The target is xylose isomerase from Planctomycetota, possibly a single domain of it.

Target sequence: MNLEYAVDRLYEVGWLPMVGMELETLPDGRRYPSVLAVQREFARAGLELAIKHNLMFNCYRATWGPAGEPLDERHAADERHGTVVGACEREAAVYALAQLHEAQLRAAHSERQLASATA

Starting antibody Fv, numbered sequentially along each chain (H: marks heavy-chain residues, L: light-chain residues, and target residues have no prefix): VH: DVQLVESGGGLVQPGGSRKLSCAASGFTFSKSSMHWVRQAPEMGLEWVAYIGISENYKYYGDTVKGRFTISRDNPKNTLFLQMTSLRSEDTAMYYCARVNIDYGTGPRRMDYWGQGTSVTVSS VL: NIMLTQSPSSLAVSAGERVTMSCKSTQSLVNTLNGGNFLAWYQQKPGQSPKLLIYWASNRDSGVPDRFTGSGSGTDFTLTINSVQPEDLAVYYCHQMLLYQTFGGGTKLEIK

Folding the sequences together gives this model.
Amino acid sequence: MNLEYAVDRLYEVGWLPMVGMELETLPDGRRYPSVLAVQREFARAGLELAIKHNLMFNCYRATWGPAGEPLDERHAADERHGTVVGACEREAAVYALAQLHEAQLRAAHSERQLASATA
Amino acid sequence: DVQLVESGGGLVQPGGSRKLSCAASGFTFSKSSMHWVRQAPEMGLEWVAYIGISENYKYYGDTVKGRFTISRDNPKNTLFLQMTSLRSEDTAMYYCARVNIDYGTGPRRMDYWGQGTSVTVSS
Amino acid sequence: NIMLTQSPSSLAVSAGERVTMSCKSTQSLVNTLNGGNFLAWYQQKPGQSPKLLIYWASNRDSGVPDRFTGSGSGTDFTLTINSVQPEDLAVYYCHQMLLYQTFGGGTKLEIK
């Protein structure tokens, strides 16, 4: 997969840029959030995102979960936890944000779960 | 010049099968998610199925789940709906629709619809 | 399942009149991460396929006349036609575009 596909996924799940958000631009003109902007969006939702370089497989793992708790790469994905892999830091960050927004599409069928994911 | 052309409808017996096609042109098909929506005669719109830009993201309406399969052939710019175990209540005009994810804000909306293909399930 | 209830089911008005129709959702359609509402309005003229009018509750699609205005948030949404024209004869559907989607039952607009 590549950054272009990650941005396709982010748009597919209904992400919208906030005013003043730091954006980067693909060669095809599409805008996507910087790694810092992604981390800020997770922080605003009461979550933490960490991105680590996996040297063995030469990939980047983005792990996210509730702020103030240890991040667990093995935690099953749900409304407040997730793990994704990308070829670079930007790709992994965009995939993680898409995963968060997709969880909100599911949680809208259960407003209780959606309310717990926002801060 | 975005175009979506549905085909493959017609008369079919209850319990039968039918595969609908939607031919796409004028946009990058592989970067668009797609829907099937149907409308029974003199009735409202009913969402049938969704497929993401990849085959990993497929979702179905409750009335067709387990009987219908959405798929896509990106090299041929074609969307499919495989229908099985057809019932009289599946009689409808079937539309394919594109979701705009090409640019900017990425809002989830069906911005182009085909003209539809008619399926009649009758004994 | 998210239900969308449209009202009225039908109405007839004279050209030039202002029309308001309602769409109510059993659950909030707000994306709390960005404030967007996953609600759209479609127009279906007799014998035609549906056409997008409004997305994200209030944004007009390209080429949609200014007389069409979408408003509302959360669970309550409104489509307003400020000065109805003869060509606005159609059924109007609201649509929620979360993961498992639904349409409202439609509002039929007739011009007298």

All structures and binding effects described here come from prediction rather than measurement.

## Design 1: L:T32R

In the starting design, L:Thr32 of CDR-L1 hydrogen-bonds to the target's Gln104. Replacing it with arginine is predicted to be damaging, so the start remains the running best.

The variant has no reliable pose from which to read new contacts. Arginine can donate hydrogen bonds, but it is long and charged, and may fit poorly where a compact residue meets the target helix.

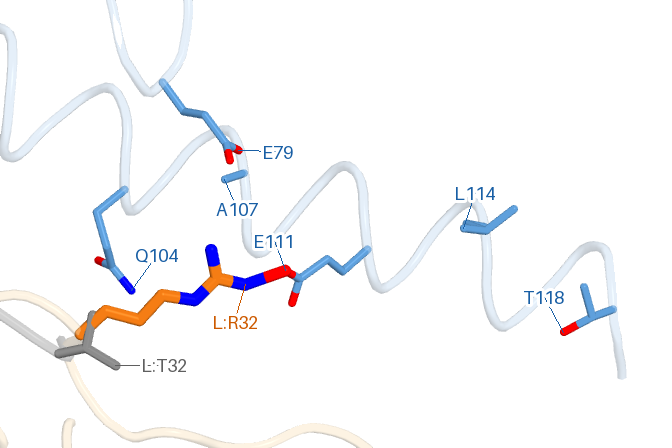
L:T32R near target residues including Gln104, Ala107 and Leu114, with the old side chain gray, the new one orange and the target's residues blue. Each close-up shows one of several predicted models, with close polar atoms joined by dashes; the text goes by what most predictions agree on, which may be fewer bonds.

## Design 2: L:T32S

The same threonine, the partner of Gln104, now becomes serine, which keeps the hydroxyl and drops the methyl group. This design ranks far worse than the start and is set aside.

Its placement on the target is again uncertain. A hydroxyl alone seems insufficient here, perhaps because threonine's extra bulk helps steady the loop.

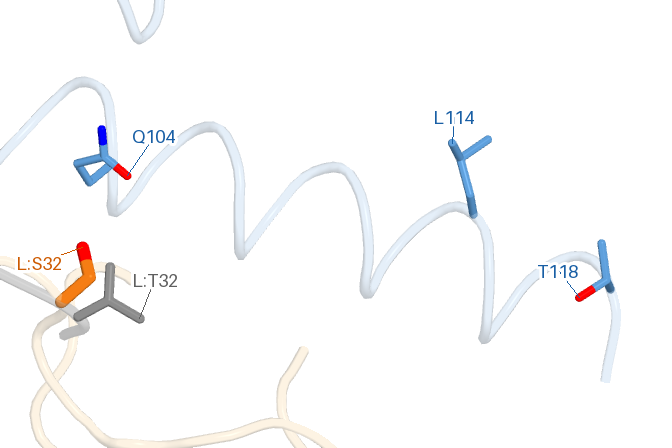
L:T32S with the target's Gln104, Leu114 and Thr118.

## Design 3: H:R108N and L:V30R

H:Arg108 in CDR-H3 hydrogen-bonds to the backbone of Glu12 and lies against Val13, Gly14 and Leu105, while L:Val30 in CDR-L1 only grazes Gln104. They become asparagine and arginine, respectively. The pair is predicted to be advantageous, and this design becomes the running best.

H:Asn108 makes no persistent target contact, and L:Arg30 merely brushes Gln104. Elsewhere, H:Ile101 gains packing against Glu12, and H:Tyr103 against Tyr11 and Trp15. The salt bridge from H:Lys31 to Glu4 is lost, as is the hydrogen bond from L:Asn34 to the Gly14 backbone. Removing a bulky arginine may let CDR-H3 settle differently, but neither change is tested alone, so neither can take the credit.

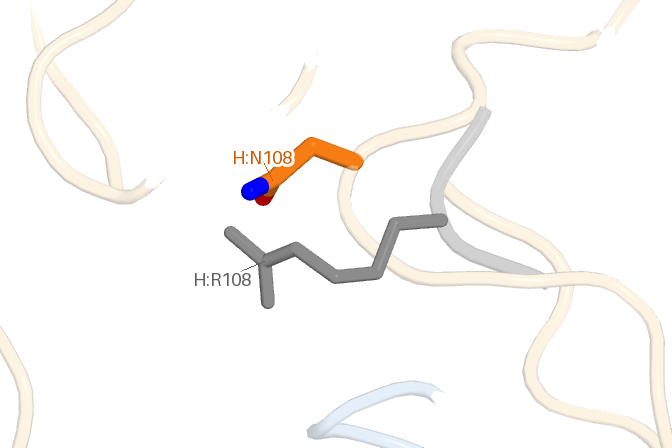
H:R108N, with the old binder laid onto the new pose and no target residue close enough to draw.

## Design 4: L:F38Y

L:Phe38 in CDR-L1 rests against Leu105, and tyrosine adds a hydroxyl to the tip of its ring. The change is predicted to be very damaging and is dropped.

No dependable pose emerges. A plausible reason is that the hydroxyl crowds a hydrophobic contact or is buried without a partner, paying the cost of leaving water for nothing in return.

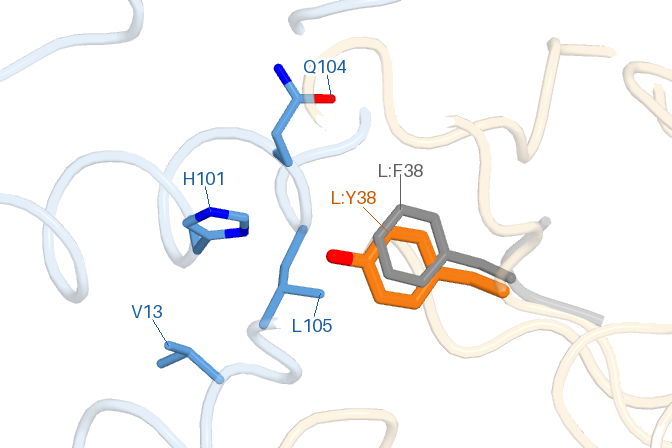
L:F38Y laid onto the earlier design's pose, with the target's Val13, His101, Gln104 and Leu105.

## Design 5: L:W56L

The indole of L:Trp56 in CDR-L2 covers Gly14 and Leu16 in a target loop. With leucine in its place, the design ranks far below the running best.

The model cannot place this variant with confidence. Glycine has no side chain, so a broad, flat ring can lie close to its backbone. Leucine is smaller and branched, and probably cannot cover the same surface.

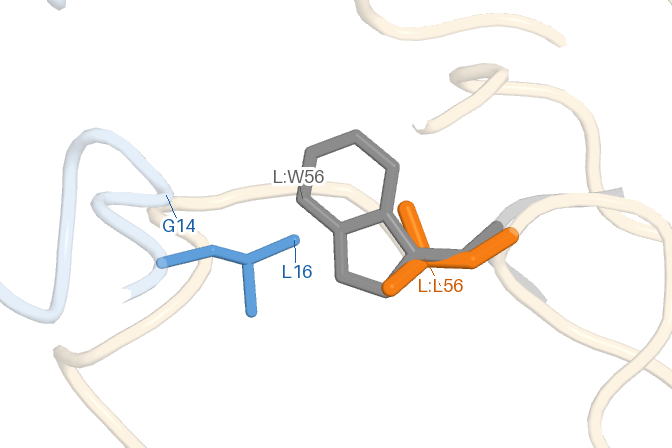
L:W56L laid onto the earlier design's pose, with the target's Gly14 and Leu16.

## Design 6: L:N31L and L:L99A

L:Asn31 in CDR-L1, which lies against Gln104, becomes leucine. L:Leu99 in CDR-L3, which contacts Leu105 and Arg106 and shares a backbone-to-backbone hydrogen bond with Leu105, becomes alanine. Together the changes are predicted to be strongly damaging, and neither is kept.

The resulting pose is too uncertain to interpret. Alanine could keep the backbone bond but gives up most of the packing surface, while leucine at L:31 removes a polar amide. Either or both could be responsible.

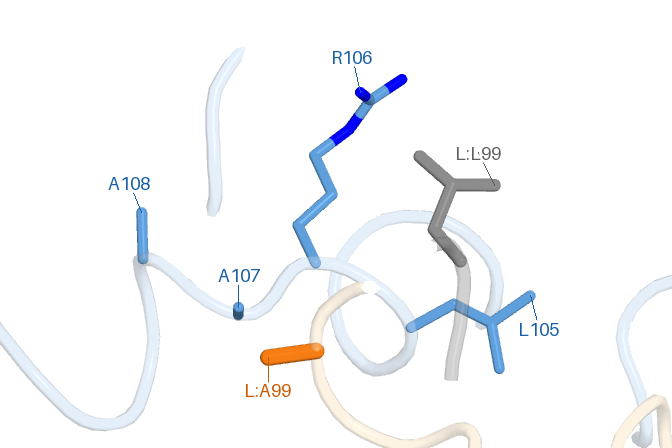
L:L99A laid onto the earlier design's pose, with the target's Leu105, Arg106, Ala107 and Ala108.

## Design 7: L:F38I

L:Phe38, the ring against Leu105, changes this time to isoleucine. The design ranks much worse, leaving the running best as it is.

There is no trustworthy pose to inspect. Isoleucine is hydrophobic, but shorter than phenylalanine and not flat. Taken with the tyrosine result, this suggests a site that needs both the reach of the ring and its nonpolar tip.

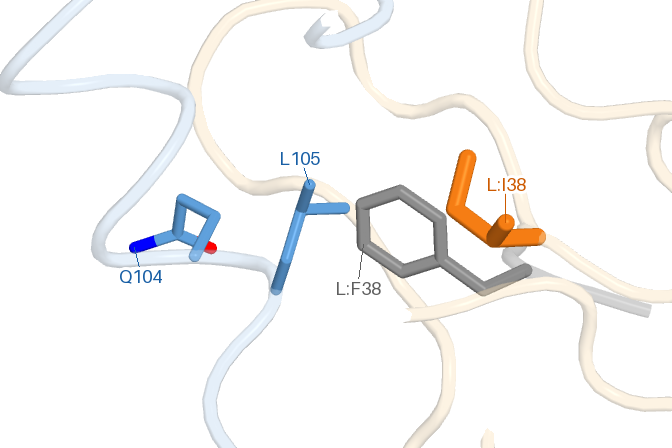
L:F38I laid onto the earlier design's pose, with the target's Gln104 and Leu105.

## Design 8: L:L98V

L:Leu98 in CDR-L3 also presses on Leu105, and valine shortens it by one carbon. This small change is predicted to be severely damaging and is not carried forward.

The variant finds no convincing placement. Valine branches closer to the backbone, so it may fall short of Leu105 or disturb the loop that also carries L:Leu99.

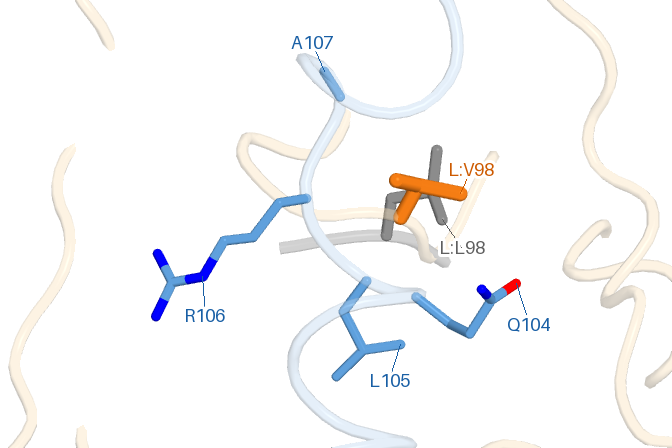
L:L98V laid onto the earlier design's pose, with the target's Gln104, Leu105, Arg106 and Ala107.

## Design 9: H:K31Q

H:Lys31 in CDR-H1 forms a salt bridge with Asp8, but also sits near the like charge of the target's Arg30. Neutral glutamine replaces it. The result ranks far worse than the running best, and lysine stays.

No reliable pose is available. Removing the charge would end both the attraction and the repulsion, and the outcome suggests that attraction to this acidic part of the helix matters more.

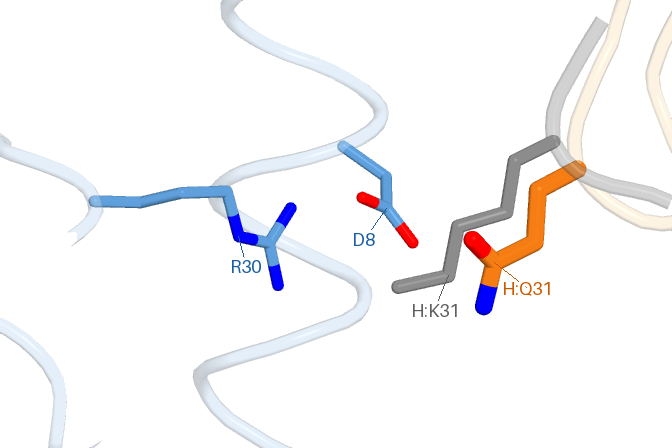
H:K31Q laid onto the earlier design's pose, with the target's Asp8 and Arg30.

## Design 10: L:W56F

L:Trp56, lying over Gly14 and Leu16, becomes phenylalanine, a smaller aromatic residue. The substitution is predicted to be highly damaging, so tryptophan is retained.

As with leucine, the pose is uncertain. Both replacements shrink the side chain and remove the indole NH, so the site probably depends on tryptophan's full size or particular chemistry.

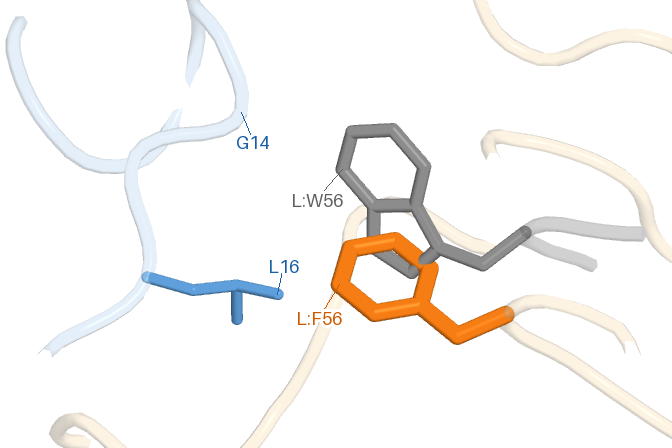
L:W56F with the target's Gly14 and Leu16.

## Design 11: L:T32N

In the running best, L:Thr32 hydrogen-bonds to Gln104 through both its backbone and its side chain. Asparagine here is predicted to be tolerated: it ranks about the same and is not adopted.

L:Asn32 keeps the backbone bond and loses the side-chain bond, while L:Ile2 gains a contact with Ala108. The hydroxyl thus appears dispensable. Since arginine and serine both rank worse, a mid-sized neutral residue may be what suits this position, although those two are tested on the starting design.

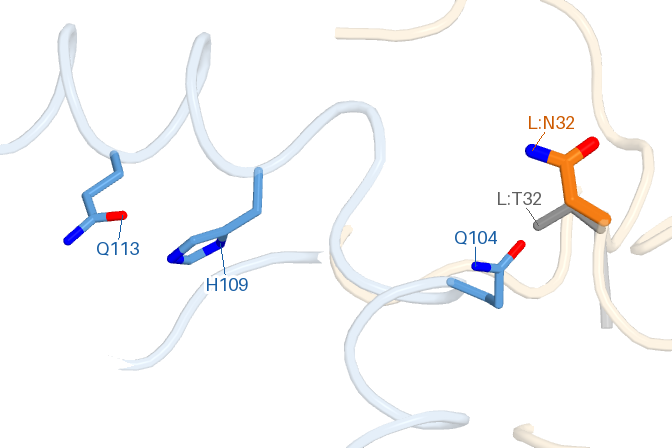
L:T32N with the target's Gln104, His109 and Gln113.

## Design 12: H:P107F

H:Pro107 in CDR-H3 touches Val13, Gly14 and Leu105. With phenylalanine there, the design ranks better and becomes the running best.

H:Phe107 lies against Leu16 instead. H:Tyr103 gains packing on Arg30, the backbone of H:Gly104 hydrogen-bonds to Arg31, and H:Asn108 bonds to the backbone of Tyr11. In exchange, the H:Lys31 salt bridge to Asp8 disappears, along with the contacts of H:Ile101 with Glu12 and H:Tyr103 with Trp15. The benefit may come from pairing a large nonpolar ring with Leu16, from releasing proline's constraint on the loop, or from both.

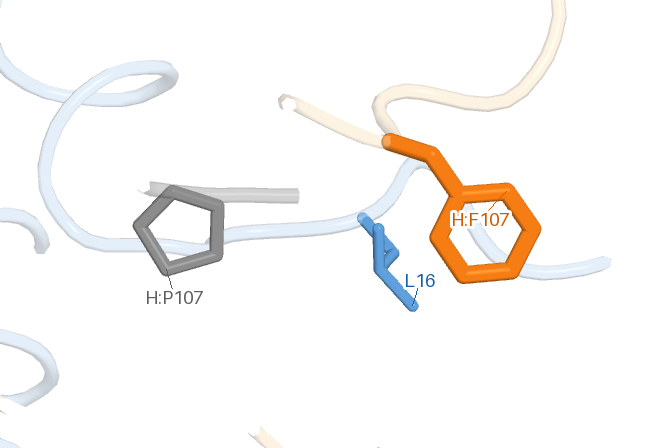
H:P107F with the target's Leu16, the old binder laid onto the new pose.

## Design 13: H:N100Y

H:Asn100 in CDR-H3 has no lasting contact with the target. Changing it to tyrosine is predicted to be advantageous, and the running best takes on the change.

H:Tyr100 makes no steady target contact either, but H:Lys31 recovers its salt bridge with Asp8. The residue's own contacts do not explain the gain. It may act indirectly, by supporting the shape of the heavy-chain loops.

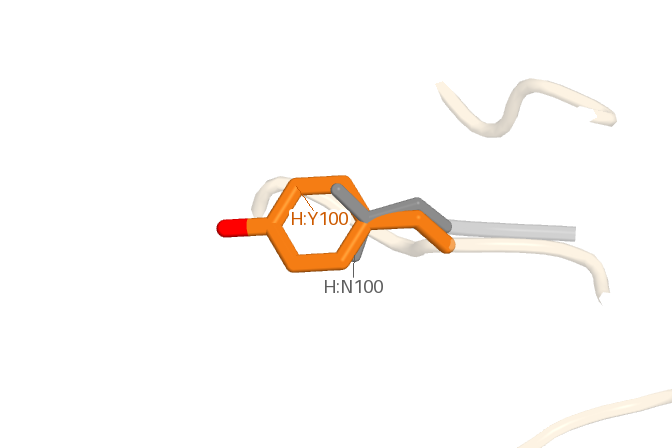
H:N100Y, with no target residue close enough to draw.

## Design 14: H:G52S

H:Gly52 in CDR-H2, which just skims Glu12, becomes serine. The ranking is essentially unchanged, and the running best keeps glycine.

H:Ser52 lightly touches Arg9 and Glu12, and H:Tyr50 gains a hydrogen bond to Arg9. There seems to be room for a small side chain, but the added bond brings no clear benefit, perhaps because it only replaces bonds to water.

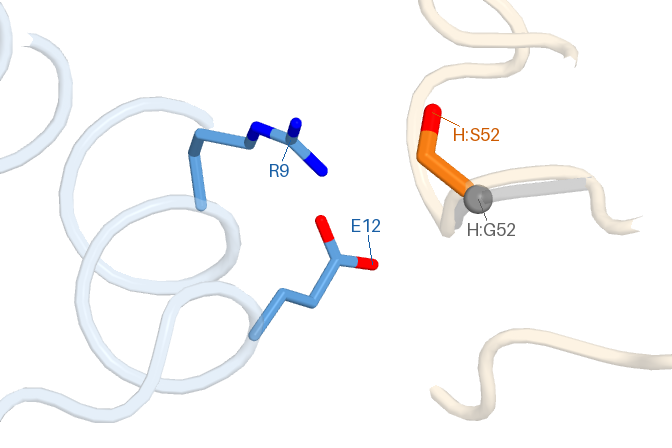
H:G52S with the target's Arg9 and Glu12.

## Design 15: H:G52S and H:K58I

Serine again replaces H:Gly52 beside Glu12, and isoleucine replaces H:Lys58, a CDR-H2 residue with no consistent target contact. The combination is predicted to be tolerated, ranking about level with the running best, and is not taken up.

H:Ser52 grazes Arg9 and Glu12 as before, and the bond from H:Tyr50 to Arg9 reappears. H:Ile58 does not engage the target, which probably explains why it adds nothing evident to serine alone.

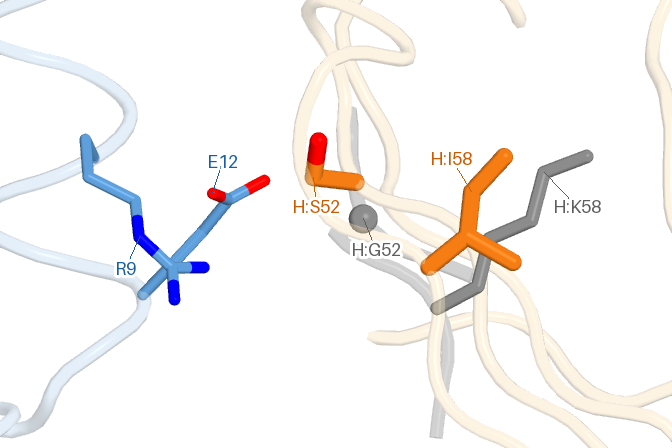
H:G52S and H:K58I with the target's Arg9 and Glu12.

## The overall best

Design 13 is the overall best. It carries H:N100Y, H:P107F, H:R108N and L:V30R, ranks far better than the start, and has a confidently predicted interface.

Final sequence: VH: DVQLVESGGGLVQPGGSRKLSCAASGFTFSKSSMHWVRQAPEMGLEWVAYIGISENYKYYGDTVKGRFTISRDNPKNTLFLQMTSLRSEDTAMYYCARVYIDYGTGFNRMDYWGQGTSVTVSS VL: NIMLTQSPSSLAVSAGERVTMSCKSTQSLRNTLNGGNFLAWYQQKPGQSPKLLIYWASNRDSGVPDRFTGSGSGTDFTLTINSVQPEDLAVYYCHQMLLYQTFGGGTKLEIK

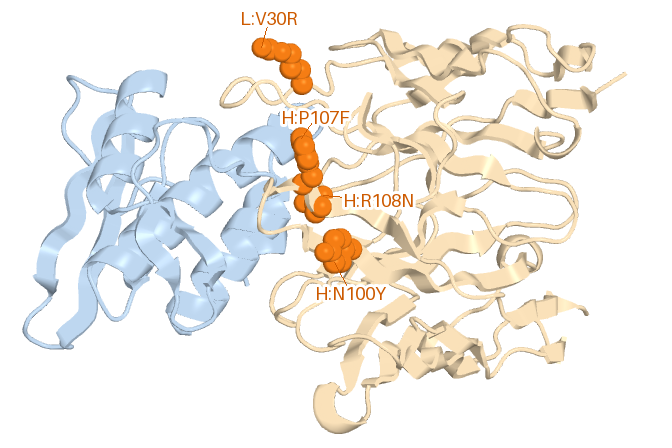
The whole final complex, with the target pale blue, the binder pale orange and the side chains that differ from the start as orange spheres.

## What this target wants

The predictions favor close nonpolar packing around Leu105, supplied by L:Phe38, L:Leu98 and L:Leu99, although the last is never changed alone. Along the same helix, L:Asn31 hydrogen-bonds to His101, L:Leu33 covers Leu100, His101 and Gln104, and a mid-sized polar residue at L:32, threonine or asparagine, meets Gln104.

At the Gly14 and Leu16 loop, they favor large aromatic rings: tryptophan at L:56 and phenylalanine at H:107. On the acidic helix, they favor a positive charge at H:31, which pairs with both Glu4 and Asp8 in the final model. Nearby, H:Ile53 packs against Asp8 and Glu12, H:Ile101 and H:Tyr103 meet Tyr11, and H:Asn108 bonds to the backbone of Tyr11 and Glu12.

The predictions argue against shrinking L:Trp56 or L:Leu98, altering the ring of L:Phe38, neutralizing H:Lys31, or placing arginine or serine at L:32, even where the swap looks conservative. The changes tried at H:52 and H:58 make little difference. Every predicted gain involves a change in CDR-H3, making that loop the most promising place to explore while the light-chain contacts are preserved.